The starting design is a 67-residue minibinder, modelled against a flavin reductase-like domain-containing protein from Actinomycetaceae. Every structure and binding effect described here is computed; none is measured.

Target sequence: MEFTSIPTDKWEWHPSPLPSQITLVTSRGADGALDLAPKSCLAVMAFDPLTVGFACNRGHTTYQNIVRTGEFVVNVLPEGLAPLAWAIIAFQGQERIDASGLTFLESKRVAVPRIAECTAHLECEFDDAVAFESGEAFVYGRVLAADILSEAVGAGERGYRLLDPCFYLDGGWAGMGAAKRPEA

Starting design: SFFFAFFFEIKNEEDIEELKEILKELIKEYMEVKDTDEEEAKEIREIIQEAIAALGPSLNDEDKFFR

Structure prediction before any mutation:
């Protein structure tokens, strides 16, 4: 096999070898105003307690809300909603909320709502952020409550199709292929 | 929908606001059909993608990567 060097001073290489899960992150300002933002790069950081994080520009309302209020919800974006994630970046603040047409549901452990159209929800308490010189941070929090679409429970491979997670890739998205298991 | 609906030309702020209003309607239509009419949803998705591409120069760079 032969390999080609790619530049590392600005990551714009295509095809990218680094797909990352897309979510919709909800948060509230100190005044209670709801913020909705598509975010990529979701990662599980720890399993006990369950801790998740994502990359976030520190100048964005999402970051400021999370650091100030200590709460956010990670809403797992199904591939069928991927077009919405792109469309809503044309709007800001309450206009984005209104334009989204999404349904917001009360959470169990945080004051930040869940998105009914998303297939899983992680209600998070802010833990910390790792800041980078780029102006970004990796923001993470402990998951206080989680749920998934009930129809996916116990549904085998179909369950993953129902959750339908999707991944950011080169300015677009990719769906999840067939879920596979090692032989028992 | 006609092919001319896919070509958005932005010359000024009024064009930007008009395209945003079109996007609101496209979002509404998409959400109404996305689970029940795959062919219609696909057509609307393509129009949404063209609208976002046309707005690209007026959008913040950080939004391109969902960060």
């Amino acid at each position: 096999m032969e390999f080609t060097s790619i530049p590392t001073d600005k990551w714009e290489w295509h095809p990218s070898p680094l797909p990352s899960q897309i979510t919709l992150v909800t948060s509230r300002g100190a005044d209670g105003a709801l913020d909705l933002a598509p975010k990529s790069c979701l990662a599980v950081m720890a399993f006990d307690p369950l801790t998740v994080g994502f990359a976030c520009n520190r100048g964005h309302t999402t970051y400021q809300n999370i650091v100030r209020t200590g709460e956010f919800v990670v809403n797992v974006l199904p591939e069928g909603l991927a077009p919405l994630a792109w469309a809503i970046i044309a709007f800001q603040g309450q206009e984005r909320i209104d334009a989204s047409g999404l349904t917001f549901l009360e959470s169990k452990r945080v004051a930040v709502p869940r998105i009914a159209e998303c297939t899983a929800h992680l209600e998070c308490e802010f833990d910390d952020a790792v800041a980078f010189e780029s102006g970004e941070a990796f923001v993470y929090g402990r998951v206080l409550a989680a749920d998934i679409l009930s129809e996916a429970v116990g549904a085998g491979e179909r369950g993953y199709r129902l959750l339908d997670p999707c991944f950011y890739l080169d300015g677009g998205w990719a769906g999840m292929g067939a879920a596979k298991r090692p032989e028992a | 929908s006609f092919f001319f609906a896919f070509f958005f030309e932005i010359k000024n702020e009024e064009d930007i606001e008009e395209l945003k209003e079109i996007l609101k309607e496209l979002i509404k239509e998409y959400m109404e059909v996305k689970d029940t009419d795959e062919e219609e949803a696909k057509e609307i998705r393509e129009i949404i993608q063209e609208a976002i591409a046309a707005l690209g120069p007026s959008l913040n760079d950080e939004d391109k990567f969902f960060r």

The binder lays two helices across the target's helical stretch from G80 to F91. Helix 1 contributes L23, I27, Y30 and M31, with K24 pairing with target E95, while helix 2 contributes R45, I48 and I52. A short third helix leads to the tail, where F66 sits among target I22, P38, K39, S40, A85, W86, I89 and Y168, and R67 forms a salt bridge with target E136. Each step mutates the binder and is compared with the incumbent, the best design so far.

## Step 1: I52V/L55F

The predicted consequence of I52V/L55F for complex formation is a loss. In helix 2, valine keeps isoleucine's contacts with target W86 and A87, and phenylalanine rests against A90, which leucine only grazed. These contacts do not explain the decline.

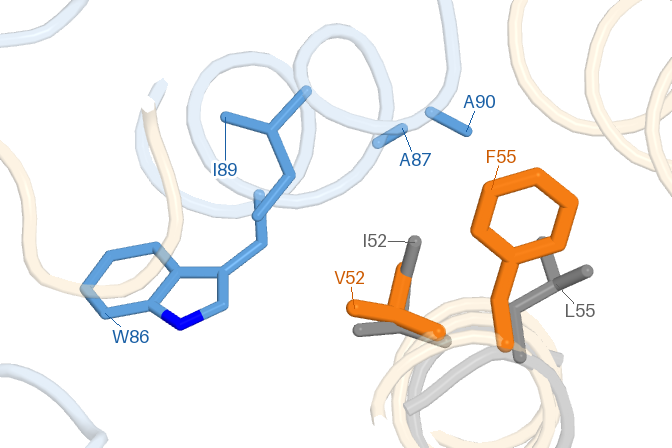
I52V/L55F near target W86, A87, I89 and A90, with old side chains in gray, new ones in orange and target residues in blue. Here and below, any dashes link polar atoms that lie close in one sampled model; the text follows the consensus of the predictions, so the two can differ.

## Step 2: I27R/K64L

I27R/K64L is expected to weaken the complex greatly. Position 64 keeps its backbone hydrogen bond to target Y168. R27 reaches S100 and the A99 backbone, but lays a charged side chain over the nonpolar L84 and A87, which probably suit isoleucine better.

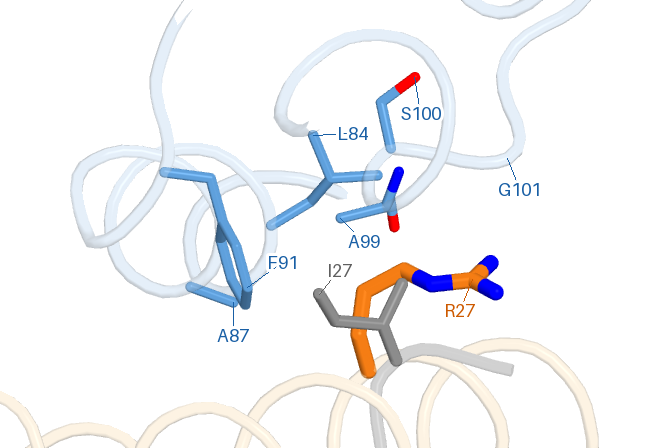
I27R beside target L84, A87, F91 and A99.

## Step 3: L23F/D63T

Our calculations indicate that L23F/D63T strongly disfavors binding. F23 meets target A87 and F91 as leucine did, while T63 trades contact with I89 for a backbone hydrogen bond to Y168. Either added bulk in helix 1 or a disturbed helix 3 could be responsible.

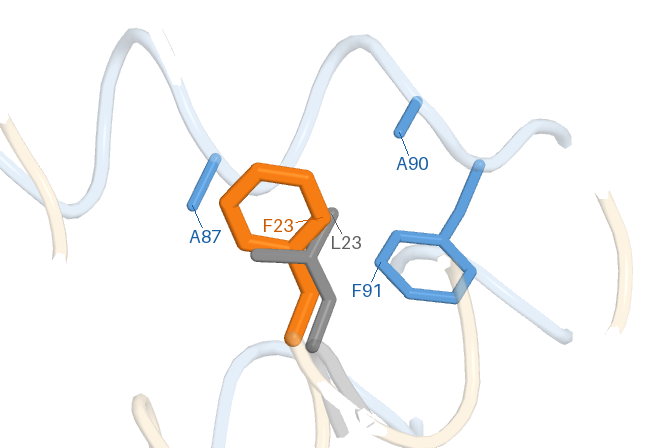
L23F beside target A87, A90 and F91.

## Step 4: N60D/E62G

For N60D/E62G, the predicted consequence is a gain. In the loop before helix 3, asparagine had no lasting partner, whereas aspartate hydrogen-bonds to the target's H60. Glycine gives up most of glutamate's contact with that histidine. A carboxylate suits a histidine partner, though the mutations cannot be credited separately. Both are carried forward.

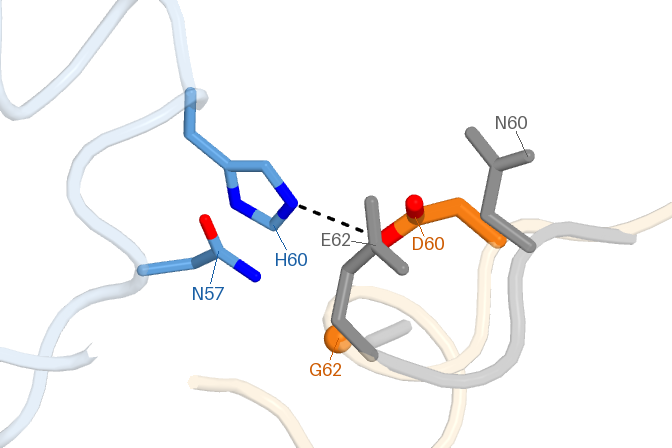
N60D/E62G beside target N57 and H60.

## Step 5: D60H/D63H

D60H/D63H is expected to weaken the complex. Histidine at binder position 60 loses the new hydrogen bond. D63, which in the incumbent touches target I89, hydrogen-bonds to Q92 and pairs with R96, exchanges all this for a backbone bond to Y168. Removing both carboxylates plausibly leaves this segment less well anchored.

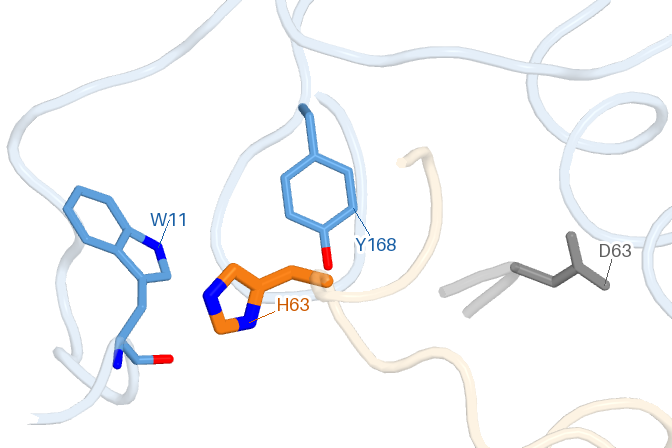
D63H near target W11 and Y168, with the old binder laid onto the new pose.

## Step 6: R45L/D63N

The calculations have R45L/D63N strongly disfavoring the complex. In helix 2, leucine keeps target P83 but no longer reaches W173. N63 resembles aspartate in shape but lacks its charge and finds no stable partner, and binder D60 loses its hydrogen bond too. The cost could arise at either site.

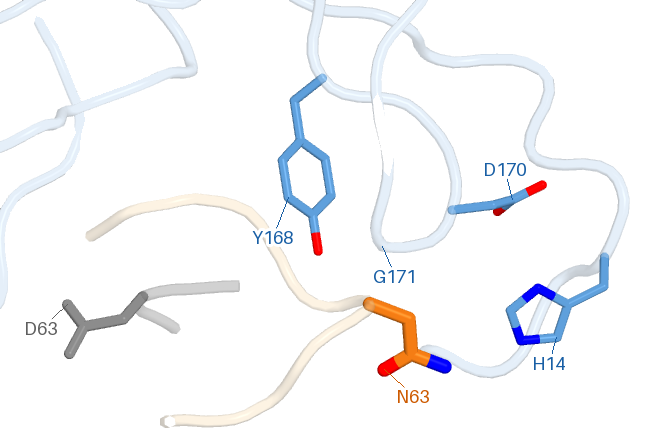
D63N near target H14, Y168, D170 and G171, with the old binder laid onto the new pose.

## Step 7: R45Q/R67H

The predicted result of R45Q/R67H is no real difference. Glutamine retains both target P83 and W173, suggesting that position 45 can manage without a charge. H67 replaces the E136 salt bridge with hydrogen bonds to E136 and S40. Binder D63 also loses Q92 and R96, so those links appear dispensable here. The incumbent stays.

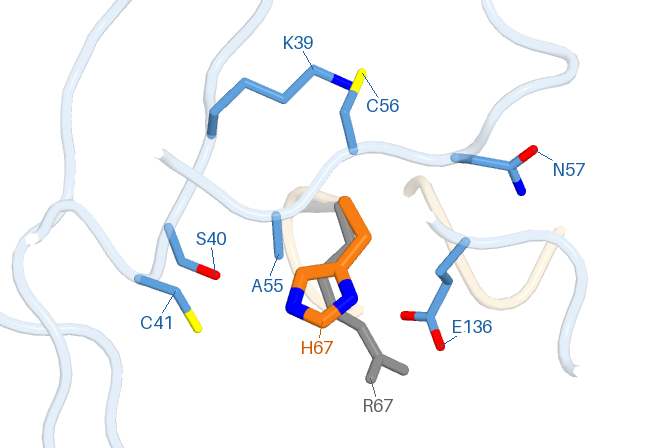
R67H among target K39, S40, A55, N57 and E136.

## Step 8: Y30I/F65H

Y30I/F65H is expected to weaken binding severely. H65 preserves the backbone bond to target S40. I30 touches L81 and P83 but has no hydroxyl to continue tyrosine's hydrogen bond to the G80 backbone, and binder K24 parts from E95. A loosened helix 1 is a reasonable interpretation.

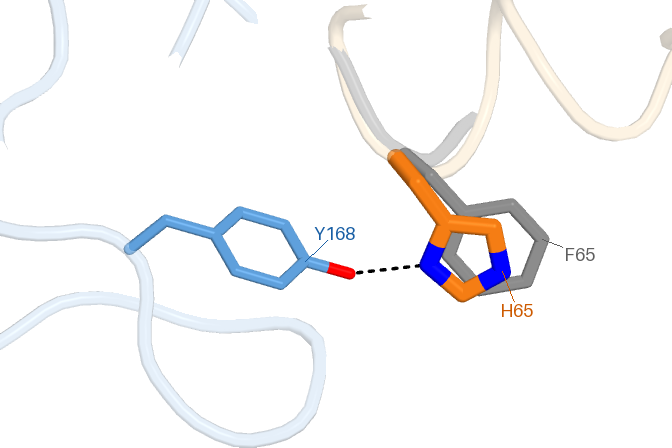
F65H beside target Y168.

## Step 9: G62D/F65K

We calculate that G62D/F65K is roughly neutral toward complex formation. D62 gains a hydrogen bond to target N57 but sits near the like-charged E136, effects that may cancel. K65 keeps the backbone bond to S40, so an aromatic ring seems unnecessary there. Neither mutation is kept.

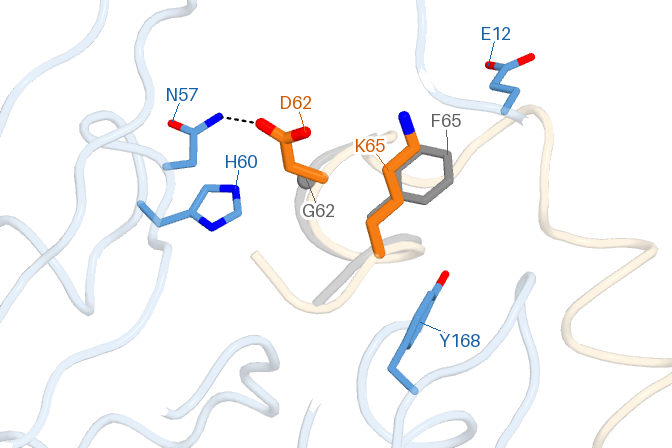
G62D/F65K near target E12, N57, H60 and Y168.

## Step 10: M31R/I48Y

With M31R/I48Y, the prediction is a large loss. R31 finds target E117 and the backbone of S100 and G101, but abandons methionine's contacts with L81 and L84. Y48 adds P83, while binder L23 and I52 both leave A87. The larger ring may be crowding this nonpolar patch, and the new polar bonds apparently do not compensate.

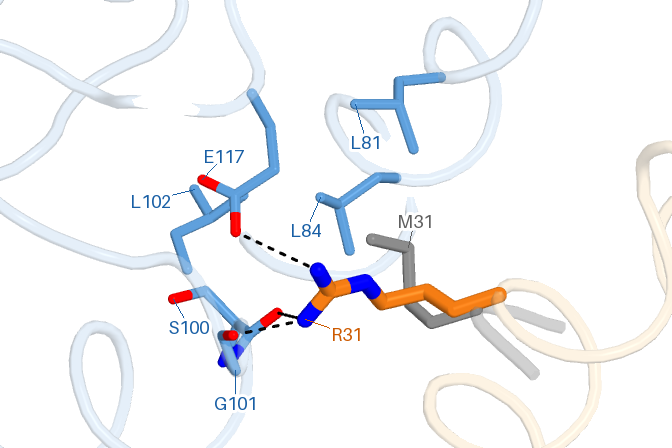
M31R among target L81, L84, S100, G101 and E117.

## Step 11: Q49M/F65R

Q49M/F65R is expected to strengthen the complex. In helix 2, glutamine only brushed target W173, whereas methionine lies against both W86 and W173, a good match of a flexible, nonpolar chain to indole rings. R65 keeps the S40 backbone bond. The contacts point to M49, although no variant isolates it. Both mutations join the incumbent.

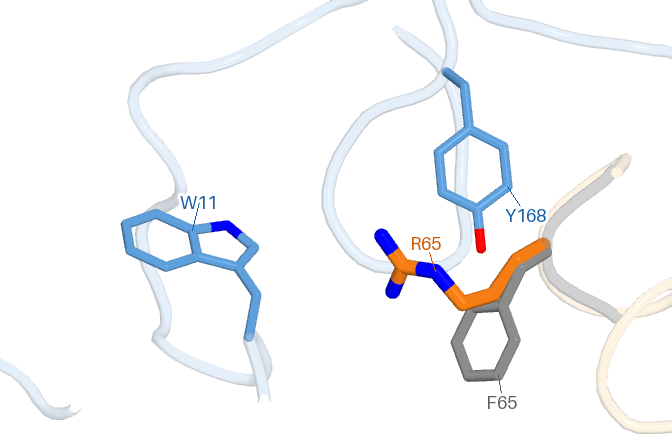
F65R beside target W11 and Y168.

## Step 12: K20R/K64R

Our calculations find K20R/K64R essentially neutral. R20, in helix 1, retains target F91 and adds a salt bridge to E95 and a hydrogen bond to the A90 backbone. R64 bonds to Y168 through its backbone, as before. The added polar contacts may be too exposed to water to pay, and both lysines stay.

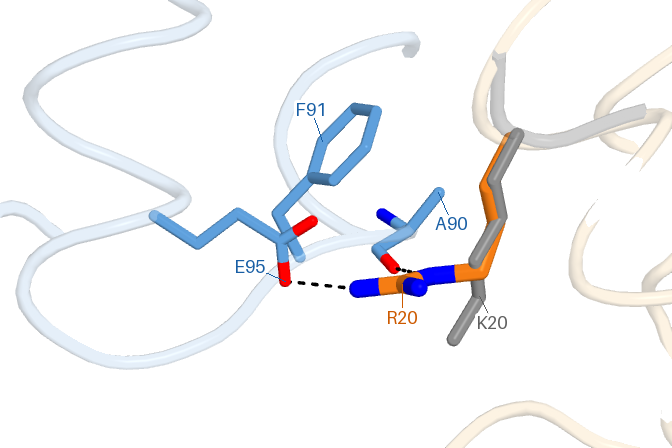
K20R beside target A90, F91 and E95.

## Step 13: L23E/F66W

The modelled consequence of L23E/F66W is a heavy loss. E23 puts a carboxylate against the nonpolar target A87 and F91. W66 occupies much of phenylalanine's pocket but loses contact with S40, including the backbone hydrogen bonds, and binder K64 lets go of Y168. Both mutations are plausible liabilities.

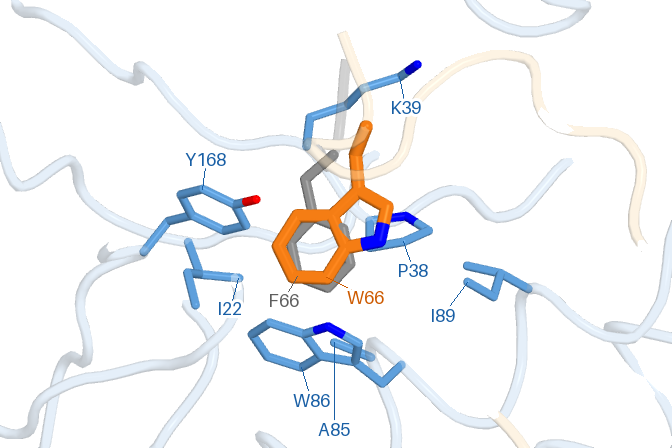
F66W among target I22, P38, K39, A85, W86 and Y168.

## Step 14: Y30A/I48F

Y30A/I48F is expected to weaken the complex sharply. Alanine forfeits target G80 and P83, and F48 fails to hold A87. The binder settles differently, with M31 and K34 leaving L81 and R45 leaving W173. New contacts from binder R65 do not make up for this.

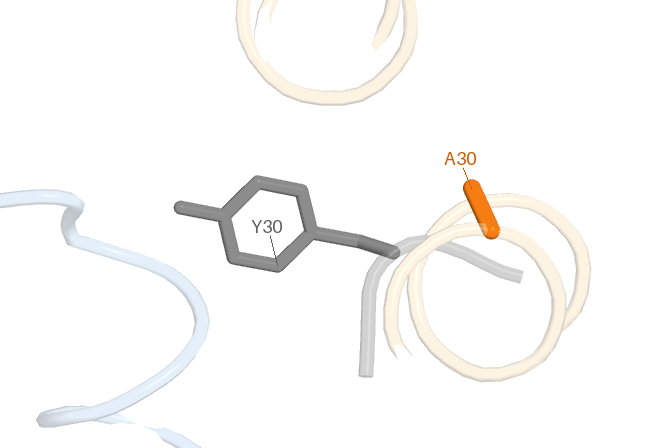
Y30A, with the old binder laid onto the new pose and no target residue near enough to draw.

## Step 15: I48L/F66W

By our calculations, I48L/F66W strongly disfavors the complex. L48 only skims target P83 and A87, and W66 again loses the bonds to S40. Seeing this with two different partner mutations suggests that the larger indole displaces the tail's backbone.

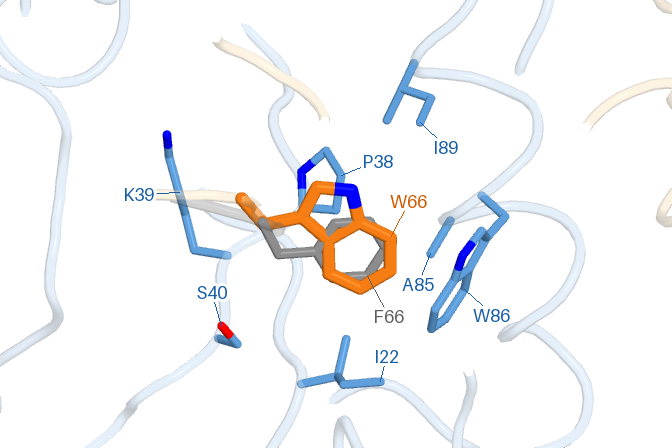
F66W among target I22, P38, K39, S40, W86 and I89.

## Step 16: Y30A/R65M

For Y30A/R65M, the computed outcome is a large loss. M65 drops the backbone bond to target S40. A30 again loses its partners, and the same L81 and W173 contacts disappear as in step 14. That repetition, with I48 intact, suggests tyrosine helps seat both helices.

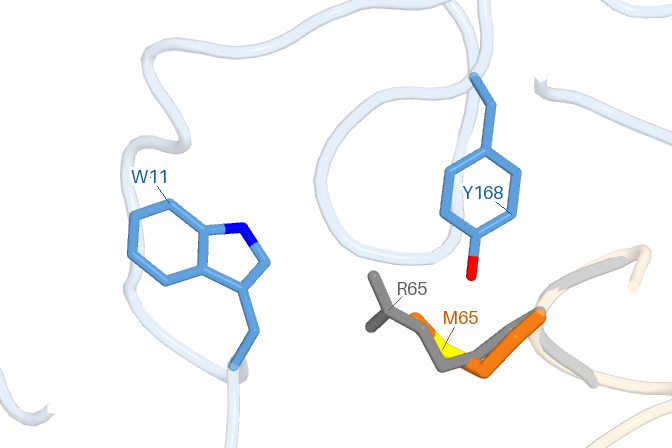
R65M beside target W11 and Y168.

## Step 17: M49F/F66N

M49F/F66N is expected to weaken binding drastically. F49 still meets target W86 and W173, but N66 holds none of phenylalanine's contacts, and the binder moves on the target. The likeliest cause is that a small polar amide cannot fill this largely hydrophobic pocket.

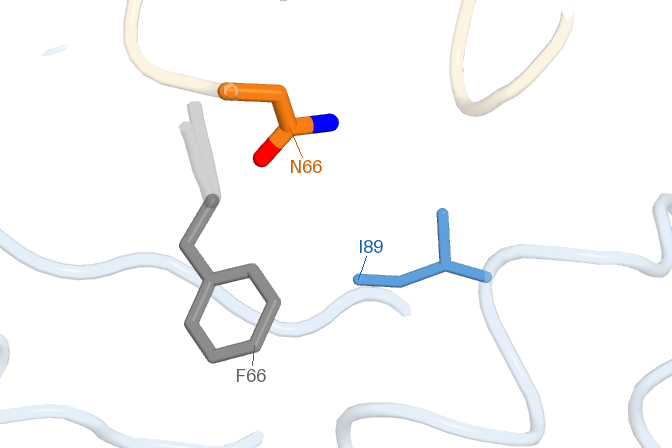
F66N near target I89, with the old binder laid onto the new pose.

## Step 18: Y30Q/L55F

The calculations show Y30Q/L55F strongly disfavoring complex formation. F55 meets target A90 as in step 1, while Q30 makes only glancing contact with G80 and P83. Glutamine can donate a hydrogen bond, but probably lacks the rigid ring that positions tyrosine's hydroxyl and covers the proline.

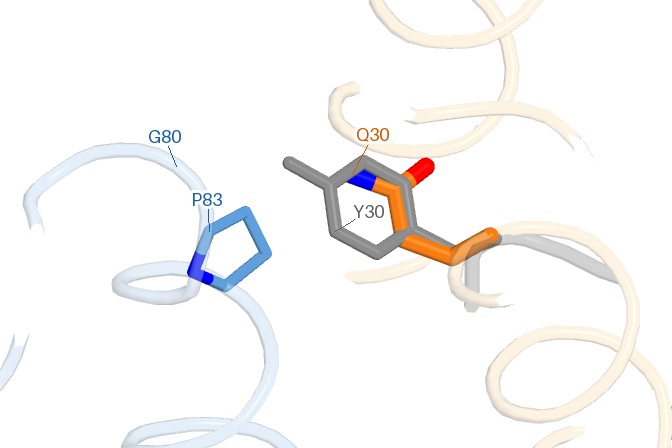
Y30Q beside target G80 and P83.

## What the target wants

The best design is the incumbent from step 11, which carries Q49M/N60D/E62G/F65R. It is predicted to bind better than the start, with a confidently modelled interface.

Final design: SFFFAFFFEIKNEEDIEELKEILKELIKEYMEVKDTDEEEAKEIREIIMEAIAALGPSLDDGDKRFR

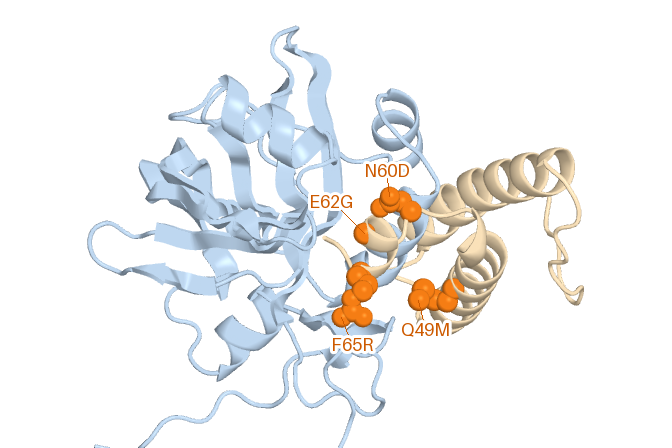
The final complex, with the target in pale blue, the binder in pale orange and side chains that differ from the start as orange spheres.

Because mutations came in pairs, preferences at single positions are inferences. The predictions most clearly favor two aromatic anchors on the binder: F66, filling its pocket while its backbone bonds to target S40, and Y30, covering target P83 and bonding to G80. Every variant that replaces either, whether with something larger, smaller or more polar, is predicted to bind much worse.

Between them, the models favor aliphatic side chains at binder L23, I27, M31, I48 and I52, spread over target L81, L84, W86, A87 and F91, with methionine at 49 against W86 and W173. Charges at 23, 27 or 31 and rings at 23, 48 or 55 appear only in poorer designs, and even leucine seems a doubtful substitute for I48.

At the polar margin, the predictions favor aspartate at binder position 60, facing the target's histidine, and keeping D63, although its individual contacts come and go. Binder positions 20, 45, 62, 64, 65 and 67 accept some polar substitutions. Extra hydrogen bonds or salt bridges bring no dependable predicted gain, and should not be bought at the expense of the nonpolar core.